# Nanobody design against a Hydrogenophaga NIPSNAP domain-containing protein

The target was a NIPSNAP domain-containing protein from Hydrogenophaga sp.

Target sequence: MIAFVRVAGVKPGKTGAALAFAKEMATYFKETQKRELEVLLPIGGAVQRVAWSARYNDLTELESVMNKLTSDPKYWELVNSASDNFIPGSFHDAIWKTV

Starting nanobody, numbered sequentially along the chain: QVQLQESGGGLVQAGGSLRLSCAASGRSGSNNPMGWYRQAPGKERELVATIVSNGVTYYADSVRGRFTIARDNAKNTVYLQMNSLNPEDTAVYYCNANEEERLFTPFETYWGQGTQVTVSS

Predicted starting complex, target first:
């Protein structure tokens, strides 16, 4: 299994807007990919962040889903509508393999 | 890393046309999703048109049929042809680009400085 995790830093005062966007993205993801996208909030450590997580059978499946998202103009409209809530350069992606 | 240079804004009479250009430079390839947004005084920034890496285009309902987005991949430039302009099209127009989500390519969103379009009656 592959775990994909994206973490982003949230600007001061923007936590509510960032969370609303994260839930909107999870809804979009479920509707278009028929997959769950988990929305994560920190309960310890650095607290001005939001994260998303999804599981894939392998890297081929991950790449197929990413190609579908990045080819959909509605995905980018959703991303761009919320870009001002996040700290520039703060997005960090991690890809893990389960053992 | 990606820099966006907008041009082609200005003053035009209602019913007229303008063509905006946005050249992207930097590390990104020619396949970045690119688009145009606009912000009128007292309003939120809104989508006008977008073109994604596979060439699929999308338009806001208010501009569909009047505006056309096109990309020249050789120049890494996106154009917005604006026809049949009316005073409600008056706004600052912003070019937008995103880093395509691929392995080893960081997720990033870029905005230009904006170009003023003013449509007089």
């Amino acid at each position: 299994m592959i775990a994909f995790v994206r973490v982003a830093g949230v600007k001061p005062g923007k936590t509510g807007a960032a969370l609303a966007f994260a839930k909107e993205m999870a809804t979009y993801f479920k509707e278009t990919q028929k997959r769950e996208l988990e929305v994560l909030l920190p309960i310890g450590g650095a607290v001005q962040r939001v994260a998303w997580s999804a599981r894939y059978n392998d890297l081929t499946e991950l790449e197929s889903v990413m190609n579908k998202l990045t080819s959909d103009p509605k995905y980018w409209e959703l991303v761009n509508s919320a870009s001002d809530n996040f700290i520039p350069g703060s997005f960090h992606d991690a890809i893990w393999k389960t053992v | 890393q990606v820099q966006l240079q907008e041009s082609g804004g200005g003053l035009v009479q209602a019913g007229g046309s303008l063509r905006l250009s946005c050249a992207a430079s930097g590390r990104s390839g020619s396949n970045n999703p690119m688009g145009w947004y606009r912000q009128a005084p007292g309003k939120e920034r809104e989508l006008v048109a977008t073109i994604v890496s596979n060439g699929v285009t999308y338009y806001a309902d208010s501009v569909r049929g009047r505006f056309t987005i096109a990309r020249d991949n050789a120049k890494n430039t996106v154009y917005l042809q604006m026809n049949s302009l009316n005073p409600e099209d008056t706004a600052v127009y912003y070019c937008n680009a995103n880093e395509e989500e691929r392995l080893f390519t960081p997720f990033e969103t870029y905005w230009g400085q904006g170009t003023q379009v003013t449509v007089s009656s």

All structures and outcomes here were computed rather than measured, and real binding may differ.

## Trial 1: N96H

N96H came out far behind the starting design in the prediction. The binder's Asn96, in CDR3, had hydrogen-bonded to Asn80 on a target helix. With histidine, the nanobody could not be placed reliably. The larger ring may not have fitted where the compact amide did.

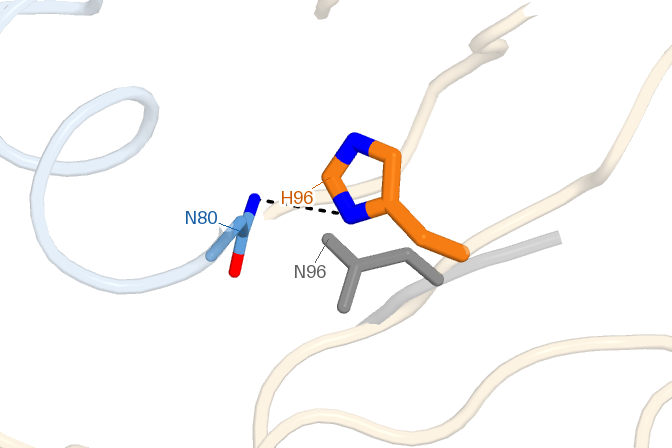
N96H near target Asn80, with the old side chain in gray, the new one in orange and target residues in blue. Dashes in these pictures mark polar contacts in a single prediction; the description keeps to bonds found in a majority of the models.

## Trial 2: N98Y

N98Y was computed to be strongly unfavorable. Asn98 of CDR3 had rested against target Trp76 while hydrogen-bonding to target Asn80. Tyrosine left the binding mode uncertain, perhaps because its ring needed more room and carried its polar group too far out.

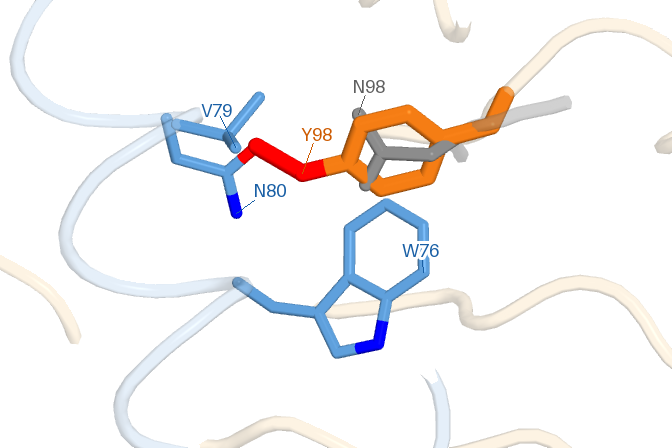
N98Y with target Trp76, Val79 and Asn80.

## Trial 3: V52Y

The prediction put V52Y far behind. In CDR2, Val52 had nestled against target Ser71, Pro73 and Trp76. No dependable complex emerged with tyrosine, suggesting that this spot suited a small nonpolar side chain.

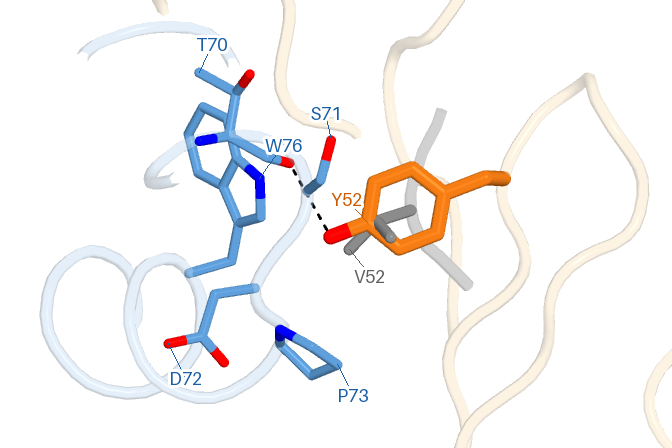
V52Y beside target Ser71, Pro73 and Trp76.

## Trial 4: P33G + F107L

P33G + F107L came out behind in the prediction. Pro33 of CDR1 had leaned on target Trp76, which glycine only grazed. In CDR3, Phe107 had lain against target Arg6, Trp76, Val79 and Phe91; leucine kept the hydrophobic partners but lost Arg6. Both substitutions removed contact surface, so either could have been responsible.

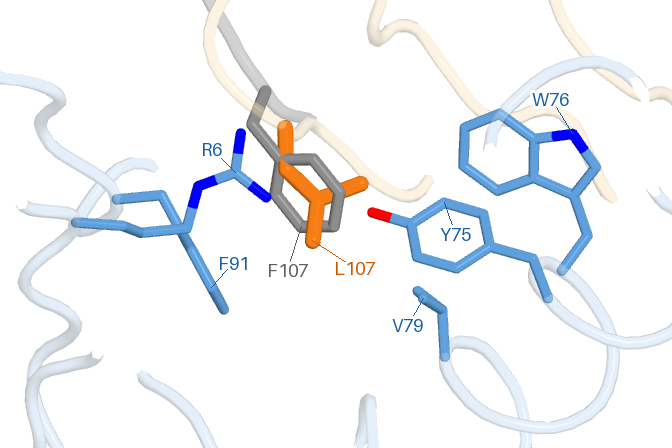
F107L among target Arg6, Trp76, Val79 and Phe91.

## Trial 5: V52T + T109I

V52T + T109I was computed to be highly unfavorable. Threonine put a hydroxyl where the binder's Val52 had met target Pro73 and Trp76, while isoleucine removed the hydroxyl of CDR3 Thr109, which had lain against target Ser83. Either polarity mismatch might have mattered, but the modelled complex was too uncertain to tell.

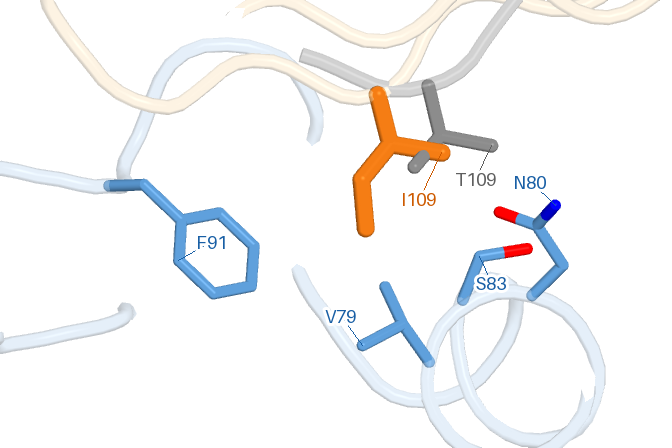
T109I near target Val79, Asn80, Ser83 and Phe91.

## Trial 6: N54H + L103N

The pair N54H + L103N fell behind in the prediction. Asn54 in CDR2 had only brushed target Ser71, as had Leu103 in CDR3 with target Ile95. Neither replacement held a lasting contact. Binder Phe104 and Pro106 picked up target Leu62 and Phe91, respectively, so the contacts did not readily explain the setback.

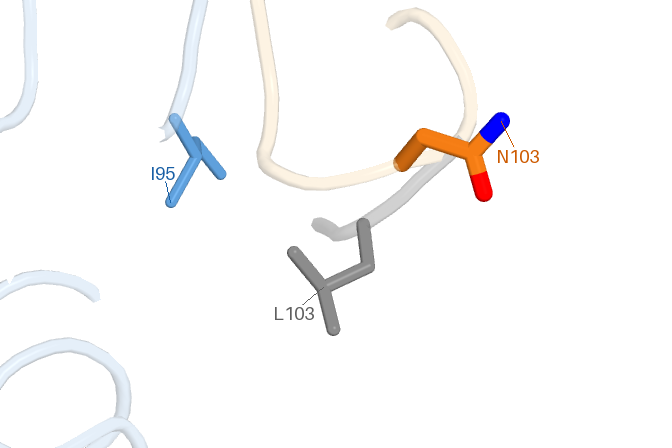
L103N beside target Ile95.

## Trial 7: E101T + F107I

E101T + F107I was computed to be unfavorable. CDR3 Glu101 had lacked a consistent partner, and threonine there reached target Met66. The binder's Ile107, however, kept only target Arg6 and Val79, giving up Trp76 and Phe91. Losing these aromatic neighbors plausibly outweighed the gain, although neither substitution was tested alone.

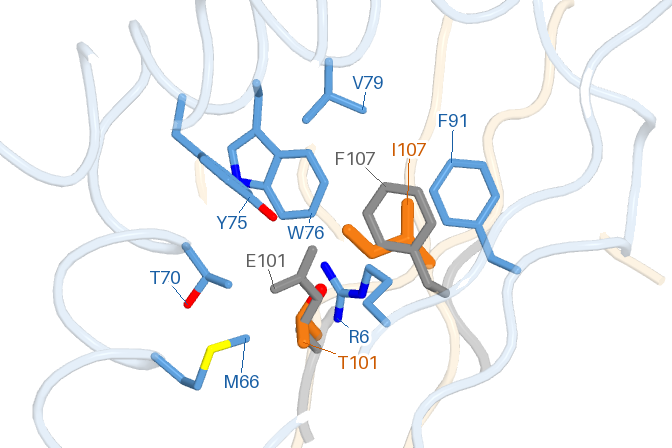
E101T + F107I with target Arg6, Met66, Trp76, Val79 and Phe91.

## Trial 8: E108G

E108G came out behind in the prediction. Glu108 of CDR3 had merely skimmed target Gly89, and glycine had no persistent contact. So small a loss explained little; glycine may instead have loosened the loop next to the binder's Phe107.

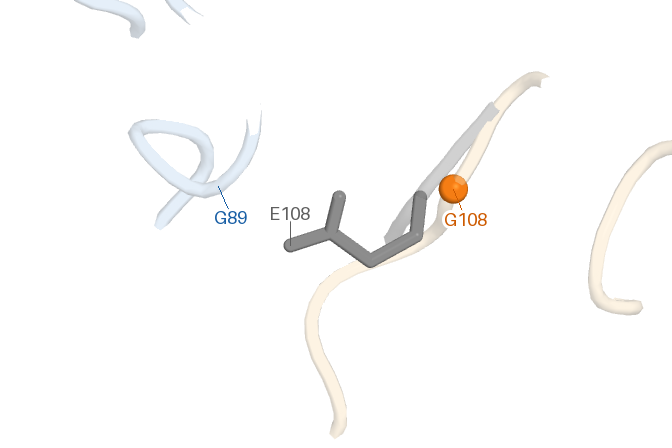
E108G near target Gly89.

## Trial 9: Y58L + T105R

Y58L + T105R came out ahead in the prediction and became the running best. Tyr58 in CDR2 had touched only target Pro73, whereas leucine also lay against Lys74 and Glu77, probably along their nonpolar stems. CDR3 position 105 had no regular partner as threonine or arginine, though nearby Leu103 settled onto target Ile95. Leucine's broader fit was an appealing explanation, but an indirect effect of arginine could not be excluded.

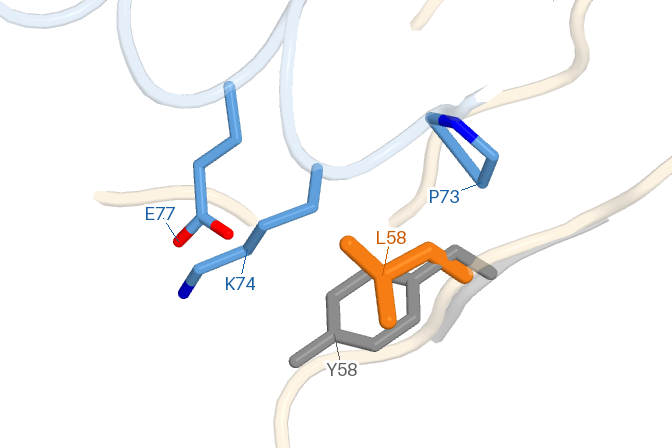
Y58L against target Pro73, Lys74 and Glu77.

## Trial 10: T57S + T109S

Against the new running best, T57S + T109S was computed to be unfavorable. CDR2 position 57 stayed at the fringe of target Pro73. At binder position 109, serine traded threonine's contact with target Ser83 for a hydrogen bond to Asn80. Binder Glu101, Phe104 and Pro106 gained target Met66, Ile95 and Phe91, respectively, leaving the decline without a clear cause.

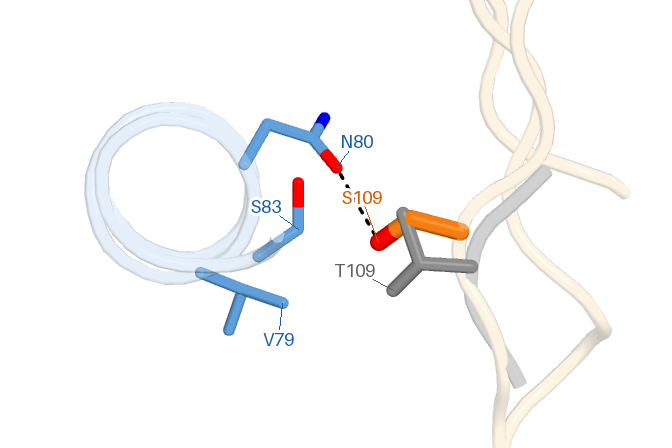
T109S with target Val79, Asn80 and Ser83.

## Trial 11: F107L + T109N

The prediction placed F107L + T109N far behind. The binder's Leu107 retained target Arg6, Trp76 and Val79 but lost Phe91, while Asn109 hydrogen-bonded to target Ser83, which threonine had simply touched. Leucine may have filled the aromatic site less well, though these modest changes did not account for so large a drop.

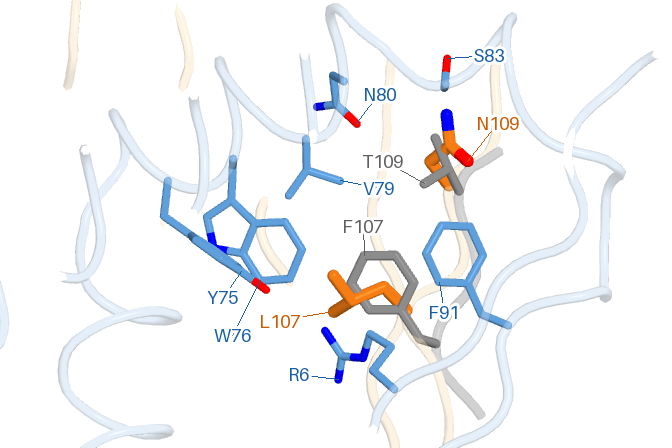
F107L + T109N near target Arg6, Trp76, Val79, Ser83 and Phe91.

## Trial 12: L58V + L103I

L58V + L103I was computed to be unfavorable. The binder's shorter Val58 kept target Pro73 but no longer reached Lys74 or Glu77, and its Ile103 let go of target Ile95. CDR2 also loosened, with Thr50 and Val56 leaving target Pro73 and Val52 leaving Ser71. Side chains that branch closer to the backbone seemed a poorer fit at one or both positions.

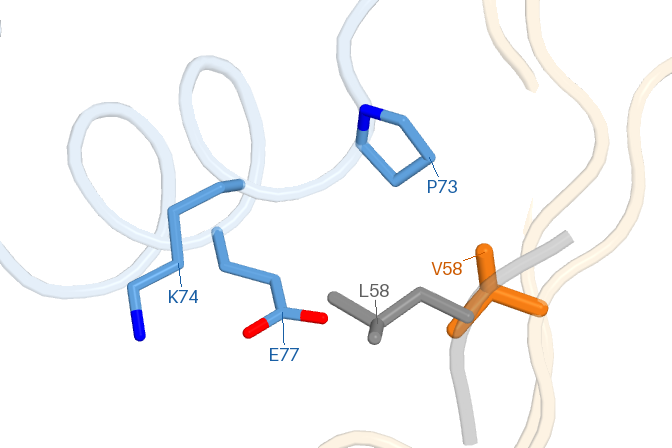
L58V beside target Pro73, Lys74 and Glu77.

## Trial 13: P33V + F107E

P33V + F107E trailed far behind in the prediction. The binder's Val33 preserved proline's contact with target Trp76. Its Glu107 also touched Trp76, formed a salt bridge with target Arg6 and hydrogen-bonded to Tyr75, but abandoned Val79 and Phe91. Binder Phe104 and Pro106 gained contacts, while Leu58 lost target Glu77 and Leu103 lost Ile95. A charge in this largely hydrophobic site was probably costly despite its partners, though valine may have contributed.

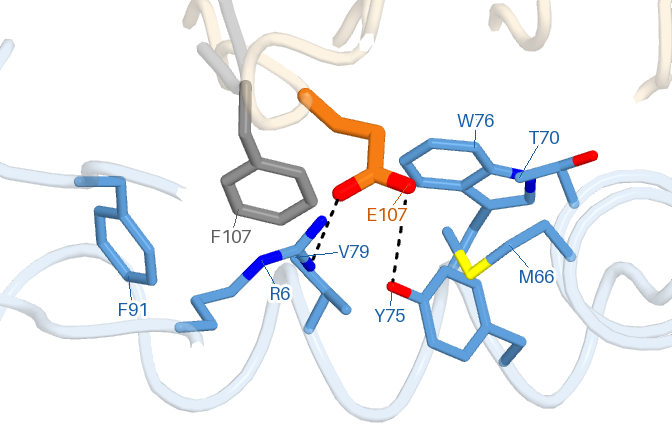
F107E among target Arg6, Tyr75, Trp76, Val79 and Phe91.

## Trial 14: N98H

N98H came out behind in the prediction. Like the binder's Asn98, histidine touched target Trp76 and hydrogen-bonded to Asn80. Elsewhere, binder Thr50 lost target Pro73 and Thr109 lost Ser83, while Phe104 and Pro106 gained contacts around target Phe91, Asp93 and Ile95. The ring may have nudged the nanobody out of position, consistent with the heavier penalty for the larger tyrosine.

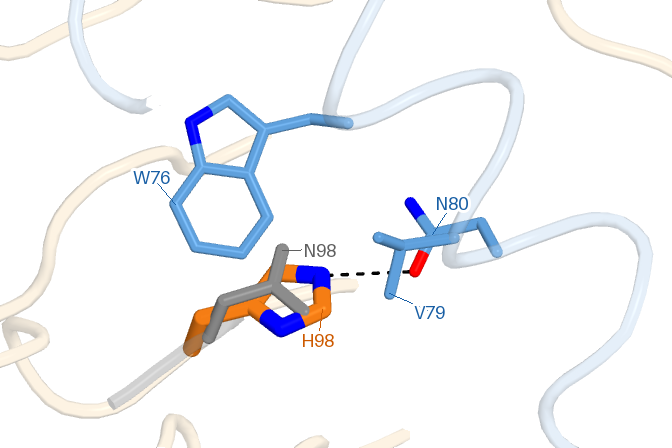
N98H with target Trp76, Val79 and Asn80.

## Trial 15: E100Y

E100Y was computed to be favorable and was carried forward as the running best. In the preceding best, CDR3 Glu100 had only grazed target Thr70; tyrosine lay against both Thr70 and Trp76. Binder Arg102 also formed a salt bridge with target Glu63, and Pro106 met target Phe91 and His92. The gain could have come from the ring's added surface, from removing an unpaired charge, or from the resettled loop.

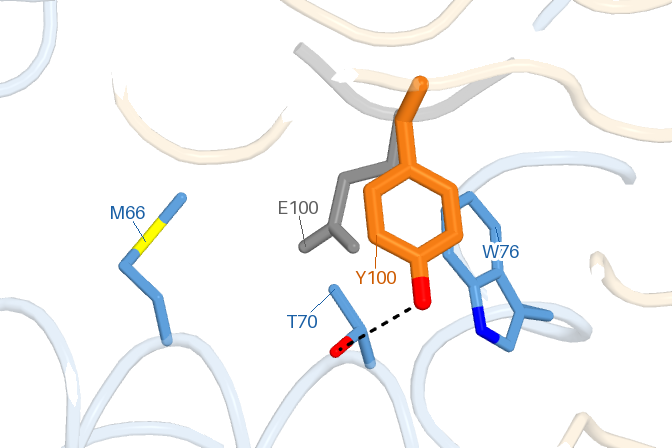
E100Y near target Met66, Thr70 and Trp76.

## Trial 16: N98G + F107V

N98G + F107V came out far behind the running best in the prediction. The binder's Gly98 lost the hydrogen bond to target Asn80 and scarcely reached Trp76, while its Val107 kept only Trp76. Binder Thr109 shifted from target Ser83 to Trp76, and framework Trp111 lost its hydrogen bond to Ser83. Shrinking both side chains likely hollowed out the center of the interface.

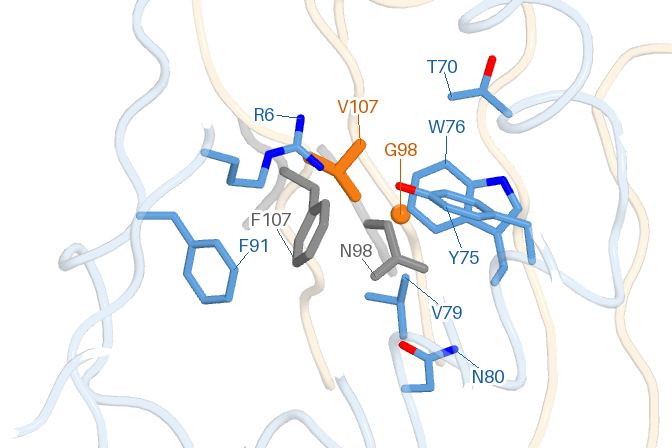
N98G + F107V with target Arg6, Trp76, Val79, Asn80 and Phe91.

## Trial 17: P33G + N54G

P33G + N54G was computed to be unfavorable. Glycine at binder position 33 again left little contact with target Trp76, and Gly54 gave up asparagine's faint touch on target Ser71. Binder Thr109 also slipped off target Ser83. Lost proline contact and greater loop flexibility were both plausible causes.

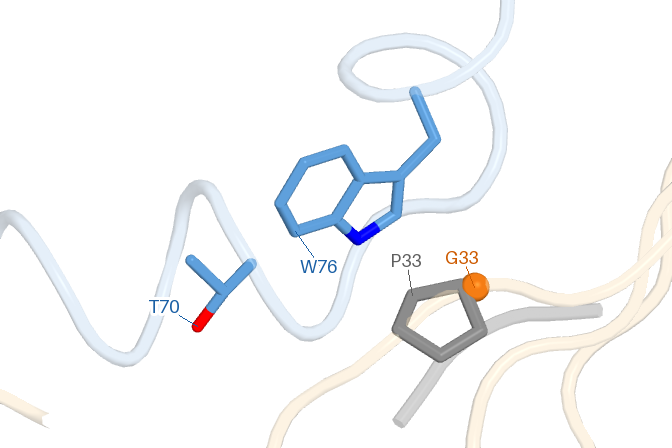
P33G beside target Thr70 and Trp76.

## Trial 18: L58Q

L58Q finished behind in the prediction. The binder's Gln58 stayed on target Pro73 and hydrogen-bonded to Glu77, but lost leucine's close fit against Lys74 and Glu77. Binder Phe104 gained target Ile95. This lone substitution suggested that nonpolar contact was worth more here than a hydrogen bond competing with water.

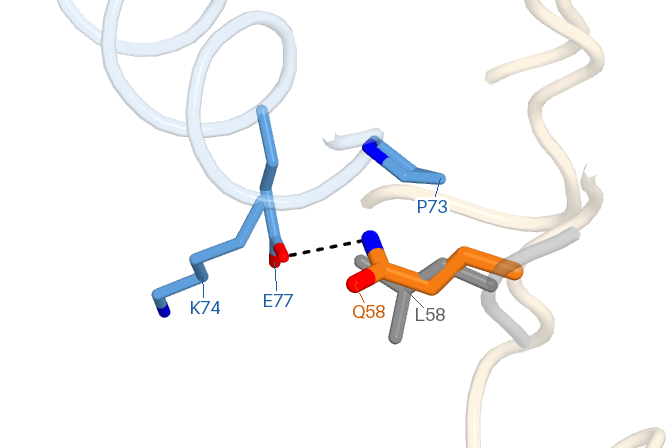
L58Q with target Pro73, Lys74 and Glu77.

## Trial 19: Y100N + T109W

Y100N + T109W came out ahead in the prediction and became the running best. The binder's Asn100 only brushed target Thr70 and Trp76, where tyrosine had sat closely. Its Trp109, however, extended threonine's contact with target Ser83 across Val79, Asn80, Phe86 and Phe91, and hydrogen-bonded to Asn80 and the Val79 backbone.

Binder Glu101 gained a salt bridge with target Arg6 and contacts with Met66 and Thr70, while Arg102 lost its bridge to target Glu63 and Pro106 left His92. The indole, a broad ring with a hydrogen-bond donor, probably suited this mixed surface, but its effect was not separated from that of Y100N.

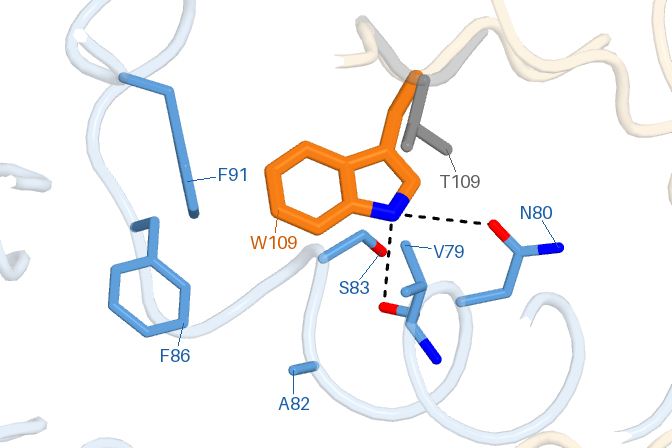
T109W among target Val79, Asn80, Ser83, Phe86 and Phe91.

## The final design and what the predictions favored

The best design overall came from trial 19 and differed from the start by Y58L + E100N + T105R + T109W. It came out far ahead of the starting design in the prediction, with a confidently modelled interface.

Final sequence: QVQLQESGGGLVQAGGSLRLSCAASGRSGSNNPMGWYRQAPGKERELVATIVSNGVTLYADSVRGRFTIARDNAKNTVYLQMNSLNPEDTAVYYCNANENERLFRPFEWYWGQGTQVTVSS

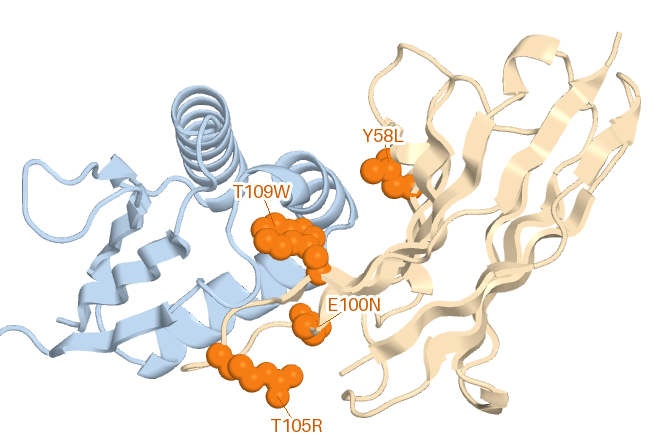
The whole final complex, with the target in pale blue, the binder in pale orange and side chains that differ from the start as orange spheres.

The predictions favored a binder built around the target helix bearing Pro73, Trp76 and Asn80. Target Asn80 took hydrogen bonds from binder Tyr37, Asn96 and Asn98, and the compact amides at 96 and 98 beat every replacement tried. Near target Pro73 and Trp76, the favored binder residues were small or aliphatic: Pro33, Thr50, Val52, Val56 and Leu58, with framework Leu47 against target Glu77.

Large aromatics were favored around target Val79 and Phe91. Binder Phe107 spanned target Arg6, Trp76, Val79 and Phe91, and every design replacing it fell behind, although always with a second substitution. Binder Trp109 extended that cover to target Phe86, beside the hydrogen bond from framework Trp111 to target Ser83. The final design paired target Arg6 with binder Glu101, leaving the ring at 107 intact. Binder position 100 appeared more tolerant, and the value of Arg105 remained unresolved.

The predictions argued against rings at binder positions 52, 96 and 98, glycine in the binding loops, and smaller or charged residues at 107. Above all, they discouraged trading well-fitted nonpolar contact for an extra hydrogen bond or salt bridge.